A nanobody against an endonuclease

The target was an endonuclease, or possibly one domain of it: MIHPKLEIVPTDSCIEWTGAHHKNGYGVISLNRKVAHELGVSRVQFVHRASYMQHKGPIPSGLVVRHTCDNKRCYNPEHLLLGTQKDNADDAVERGLSKRN

The starting nanobody, numbered sequentially along its chain, was: QVQLVESGGGLVQAGGSLRLSCAASGFSISKLNPRWYRQAPGKEREWVAAIYSGNGKTYYADSVKGRFTISRDNAKNTVYLQMNSLKPEDTAVYYCNVRKDEIGRGPYDYWGQGTQVTVSA

In silico complex, binder last:
């Protein structure tokens, strides 16, 4: 389990993050230090990336997590897919957050 | 050819059990997240259960929680729905579904043709 706030029932509707968000519109969540260390990621994560990791598994190197619903605050894993960095310019910021500290 | 085929439906008395199967061909389900839906006459199709490959967790609609169990057998490329303590309101056509991501393209949903479950009072 990556974060208890990510334990949701992945139905068909958007599940919108109501916590903090980055100025680019993506939701942000802080991970426990031990969890972040085990994952090899920074403690601050975009919620959609953390939700993908919790439900669907690791994010392969060179890939980013994109929304199918175009709602930047949605973290429903049913609305999250992998893509390349060229597919979503905002995902370059996301990848930078996931790799730092 | 990509295909999902449901089986195991039938007529059962209230309180009884059925086990549905969804056999996949043309692709592997091992890294996908299969789902069960159902549609009763005159009603919208509703989500019933899901099993996620990334965390191994199962999820259920409130109406079936504690009575239904979704599972998978990756060696047989098959998803199951064990339905216990069946009620007349569980009467529906049951469908399995997988969503397959293609990088650079949008996701695609694959649906089976469904299997009828009828629960008599």

All structures and outcomes described here were predicted by computation, and none was measured.

The variant R35Y/G54H was expected to hurt badly relative to the starting design, which served as the reference. In the binder's CDR1, Arg35 had formed salt bridges with target Asp12 and Glu78, while Gly54 in CDR2 only grazed the surface. The variant could not be placed reliably. Losing a positive charge beside these acids was a plausible cause, though the histidine may have contributed.

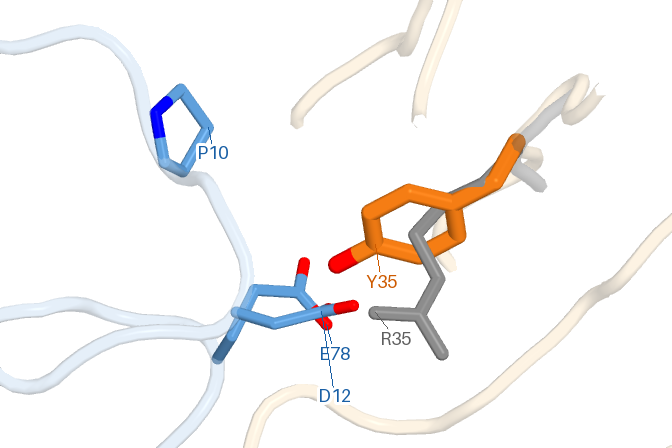
R35Y overlaid on the reference pose near target Pro10, Asp12 and Glu78, with the old side chain gray, the new one orange and target residues blue. These views use one predicted model apiece and draw its polar contacts as dashes; only those that persist from model to model count as bonds in the text.

N55P/D101W was also expected to hurt greatly, and its docking was uncertain. Binder Asn55 in CDR2 had brushed target Gln54 and His55, and Asp101 in CDR3 had rested on target Leu81. Proline restricts the backbone and tryptophan needs far more room than aspartate, so either might have disturbed the fit.

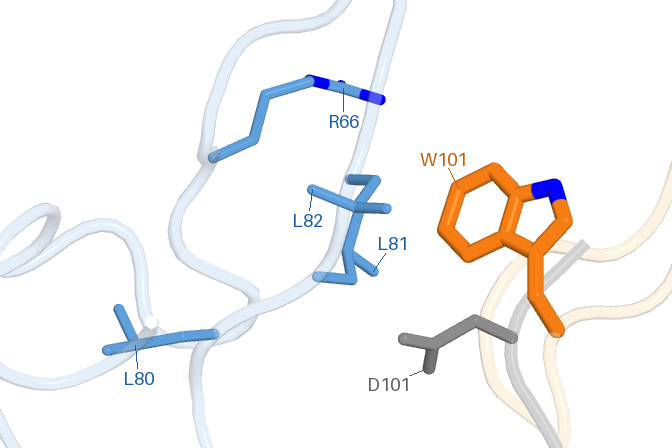
D101W overlaid on the reference pose, with target Arg66, Leu80, Leu81 and Leu82.

A large setback was expected from Y52L/P107V. The binder's Tyr52, in CDR2, had lain against target Pro10, His55, Lys56 and Pro77 and hydrogen-bonded to Glu78, while Pro107 in CDR3 had touched target Thr68 and Leu81. No dependable pose emerged. Leucine lacks both the ring and the hydroxyl of tyrosine, but its effect could not be separated from that of the valine.

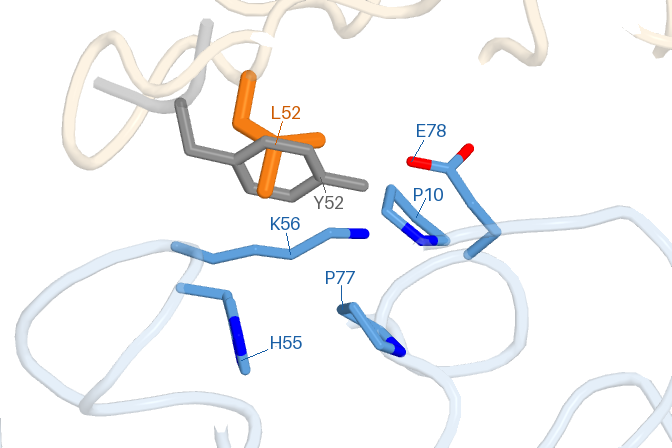
Y52L beside target Pro10, His55, Lys56, Pro77 and Glu78.

R99N alone was expected to hurt severely. Arg99 in the binder's CDR3 had donated a hydrogen bond to the backbone of target Glu78, and without it the model found no convincing arrangement. Asparagine can donate hydrogen bonds too, which suggested that the reach or charge of arginine mattered.

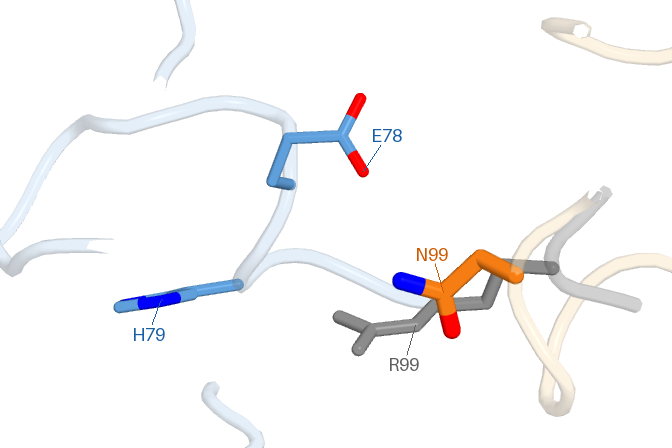
R99N overlaid on the reference pose, near target Glu78 and His79.

N55T/P107R was expected to help and became the reference. Binder Thr55 settled against target His55 and Lys56 and hydrogen-bonded to the His55 backbone. Binder Arg107 gave up proline's packing for a bond to the backbone of target Glu78, despite approaching the like charge of Lys56. Binder Arg99 lost its own bond to that backbone but gained a salt bridge with target Asp12, and binder Lys57 and Tyr59 added hydrogen bonds to target Gln54 and His55, respectively. The benefit may have come from this wider rearrangement.

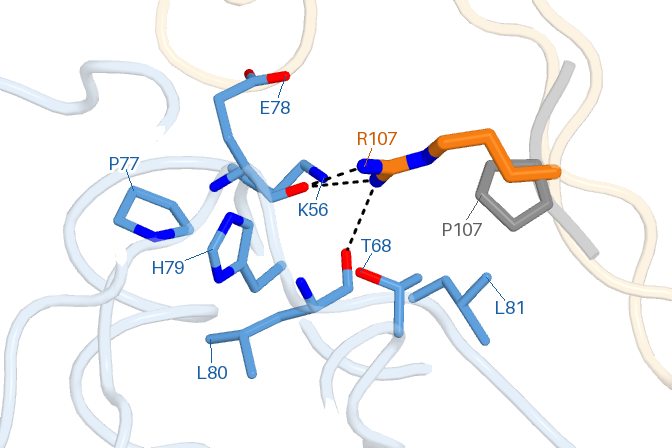
P107R among target Lys56, Thr68 and residues Pro77 through Leu81.

The pair N33D/Y59L was expected to help further and was carried forward. In CDR1, binder Asn33 had scarcely reached target Lys56, whereas Asp33 formed a salt bridge with it. In CDR2, Leu59 lost tyrosine's contact with target His55 and packed on Ile8 and Pro10, while the binder's framework Trp47 shifted from target Val9 toward Pro10 and Glu78. The new charge pair offered a likely explanation, though neither mutation was tested alone.

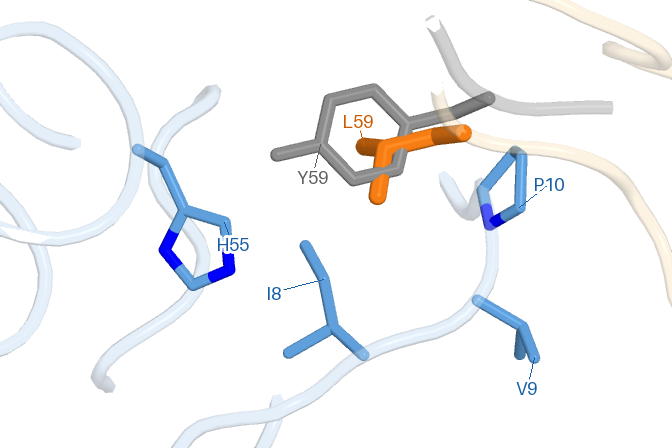
Y59L beside target Ile8, Val9, Pro10 and His55.

T55V/R99H was expected to hurt substantially, and no reliable complex was obtained. Valine resembles threonine in shape but lacks the hydroxyl that probably bonded binder Thr55 to the target His55 backbone. Histidine, shorter and mostly neutral, was a poor candidate to maintain the salt bridge from binder Arg99 to target Glu78.

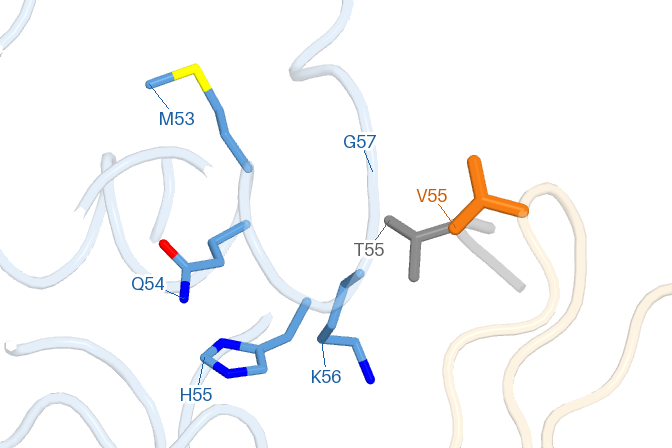
T55V overlaid on the reference pose, along target Met53 through Gly57.

With R35Y/R99S, the expected harm was again large. Both binder arginines had formed salt bridges with target Glu78, and the variant had no well-defined pose. Removing both charges presumably left that carboxylate poorly compensated.

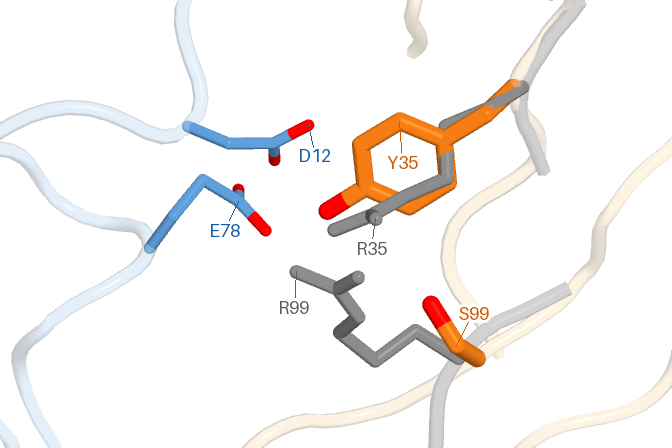
R35Y/R99S overlaid on the reference pose, with target Asp12 and Glu78.

D33N/T55N, which restored the starting asparagines, was expected to hurt considerably. Binder Asn33 lost the salt bridge to target Lys56. Binder Asn55 hydrogen-bonded to the backbone of target Gln54 instead of His55 and no longer packed on His55 and Lys56. At least one of the earlier mutations at these positions therefore seemed valuable.

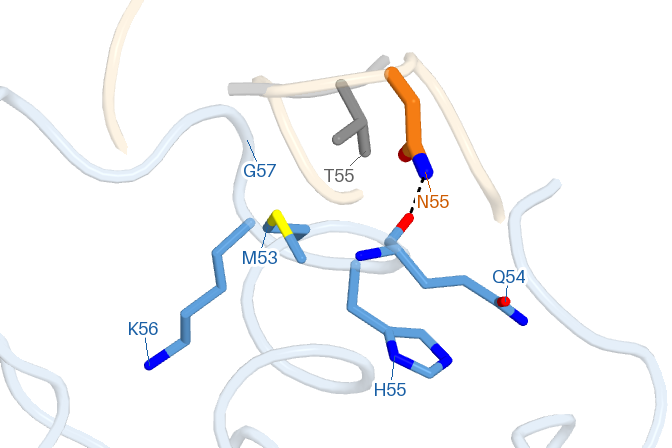
T55N alongside target Met53 through Gly57.

Y52H/I103V was expected to hurt markedly and left the binding mode unresolved. Binder Tyr52 had spanned target His55, Lys56, Pro77 and Glu78, and Ile103 in CDR3 had packed on target Leu63 and Leu82. Both replacements were smaller and may have fallen short of these surfaces.

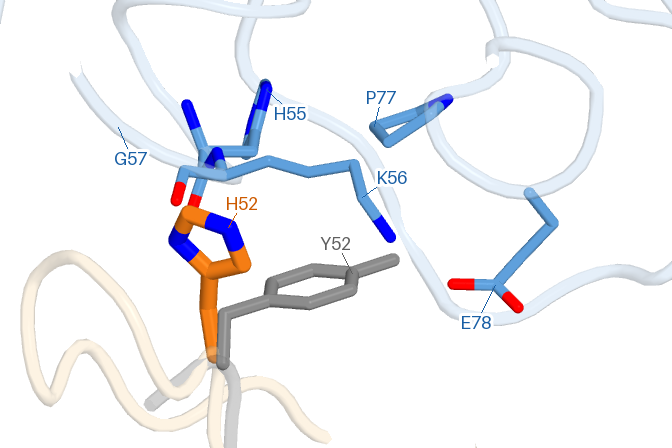
Y52H overlaid on the reference pose, with target His55, Lys56, Gly57, Pro77 and Glu78.

The single mutation R35K was expected to help, and it joined the reference. Binder Lys35 kept the salt bridge with target Glu78 and also packed against that residue. Its slimmer tip may have fitted better while preserving the charge that tyrosine had removed. The contacts explained the gain only partly, since binder Tyr52 lost packing on target Pro77 and Glu78, and Ile103 on target Leu82.

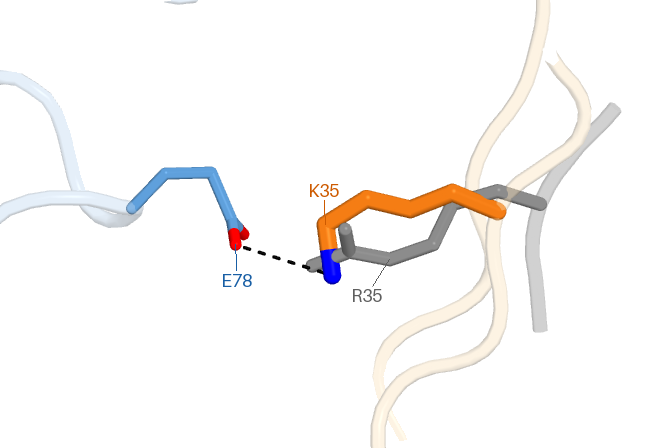
R35K next to target Glu78.

Y52W/R99K was expected to hurt a great deal. Binder Trp52 covered more of the target, adding Pro77 and Glu78, but lost tyrosine's hydrogen bond to Glu78. Binder Lys99 paired only with target Glu78, where arginine had also engaged Asp12. Extra packing apparently could not make up for the missing polar interactions.

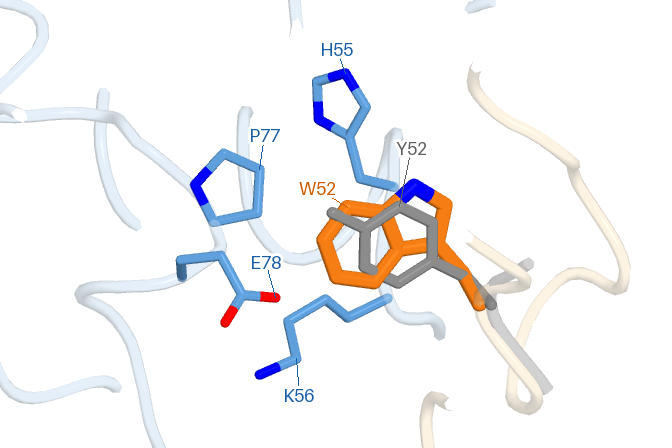
Y52W against target His55, Lys56, Pro77 and Glu78.

G54F/L59Y was expected to help and was adopted as the reference. Where binder Gly54 had made only glancing contact, phenylalanine lay across target Gln54 through Pro58, at the end of a helix and the loop beyond. The restored binder Tyr59 packed on target Val9 and Pro10. Binder Thr55 lost its hydrogen bond and Asp33 came near the like charge of target Glu78, but the added aromatic packing probably outweighed these costs.

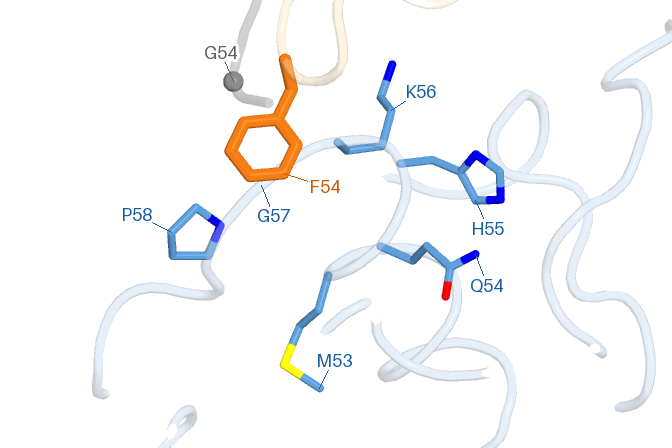
G54F beside target Met53 through Pro58.

Y52F/K57E was expected to hurt, though more moderately than the earlier setbacks. Binder Phe52 retained broad packing but had no hydroxyl to offer target Glu78. In CDR2, Lys57 had formed a salt bridge with target Glu7, whereas Glu57 made no lasting contact. Either polar loss could have been responsible.

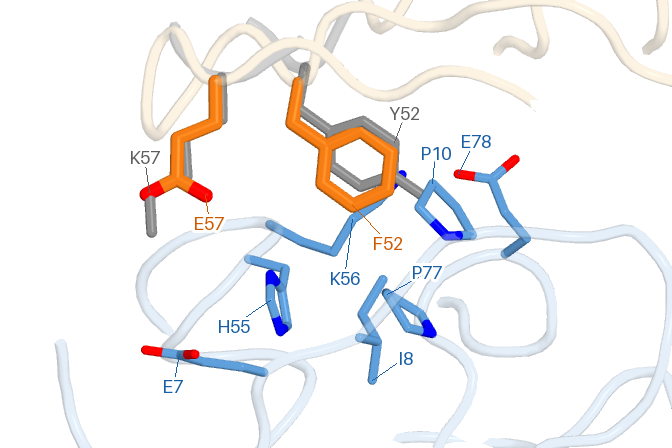
Y52F/K57E with target Glu7, Ile8, Pro10, His55, Lys56, Pro77 and Glu78.

G104E was expected to make little difference and was not kept. Gly104 in the binder's CDR3 had just reached target Asp87, while glutamate packed on and hydrogen-bonded to target Thr84. The cost of desolvating a carboxylate may have cancelled the benefit.

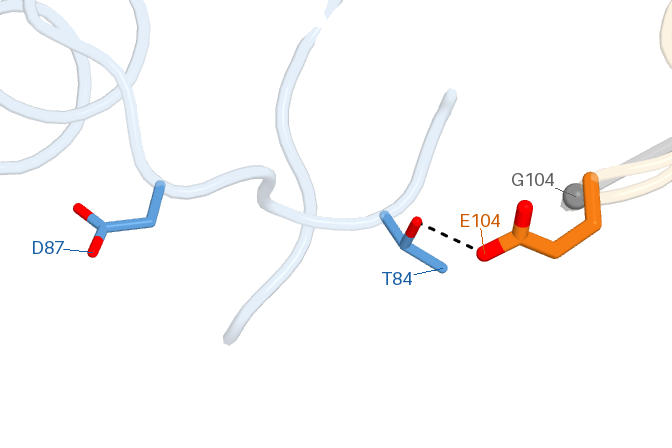
G104E near target Thr84 and Asp87.

For I103L the expected effect was about neutral, and the reference stayed unchanged. Binder Leu103 retained the packing on target Leu63 and extended to Gly83 and Thr84. This patch seemed to accept either hydrophobic isomer.

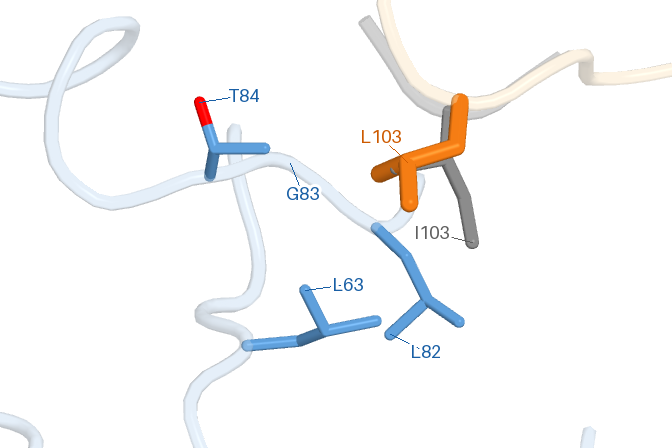
I103L with target Leu63, Leu82, Gly83 and Thr84.

Y52H/Y59E was expected to hurt sharply and gave no trustworthy pose. It replaced binder Tyr52, the partner of target Glu78, and put a charge where binder Tyr59 had covered the nonpolar target residues Val9 and Pro10. Both changes plausibly contributed.

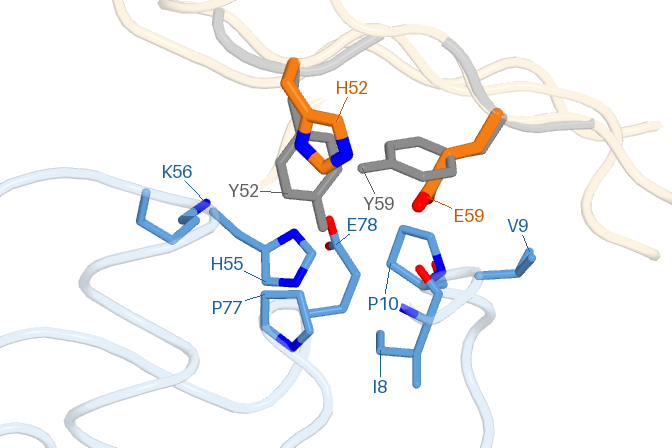
Y52H/Y59E overlaid on the reference pose, with target Ile8 through Pro10, His55, Lys56, Pro77 and Glu78.

The best design overall carried N33D/R35K/G54F/N55T/P107R, had a confidently predicted interface, and ranked far above the start. Its sequence was: QVQLVESGGGLVQAGGSLRLSCAASGFSISKLDPKWYRQAPGKEREWVAAIYSFTGKTYYADSVKGRFTISRDNAKNTVYLQMNSLKPEDTAVYYCNVRKDEIGRGRYDYWGQGTQVTVSA

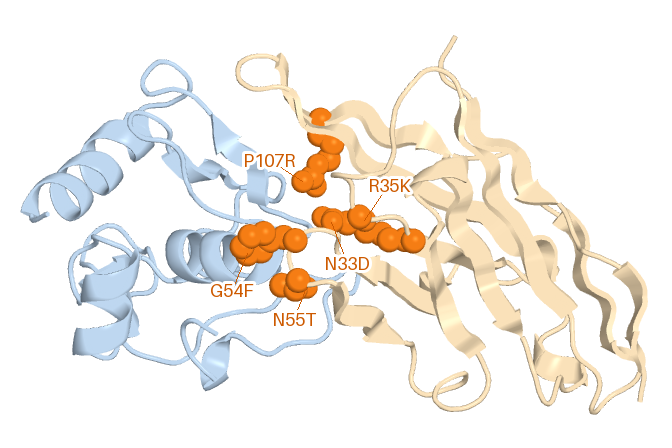
The final complex, with the target pale blue, the binder pale orange and side chains that differ from the start as orange spheres.

The predictions favored a binder that met target Asp12 and Glu78 with positive charges and hydrogen-bond donors. Binder position 99 did best with arginine, position 35 with lysine, and position 52 with tyrosine, which combined ring packing with a bond to Glu78. Framework Tyr37 bonded to target Asp12, and binder Arg107 to the backbone of target Glu78 and Leu80. Complementary charges flanked this center, with binder Asp33 facing target Lys56 and binder Lys57 facing target Glu7.

Packing supplied the rest. The favored design placed Phe54 and Thr55 on the target's helix end, Trp47 and Tyr59 along target Val9 to Thr11, and isoleucine at 103 on target Leu63, where leucine served equally. Several of these preferences rested on paired mutations and so remained tentative. The predictions argued against removing the positive charge at binder position 35, replacing Arg99 or Tyr52 even conservatively, and putting acids at 57 or 59.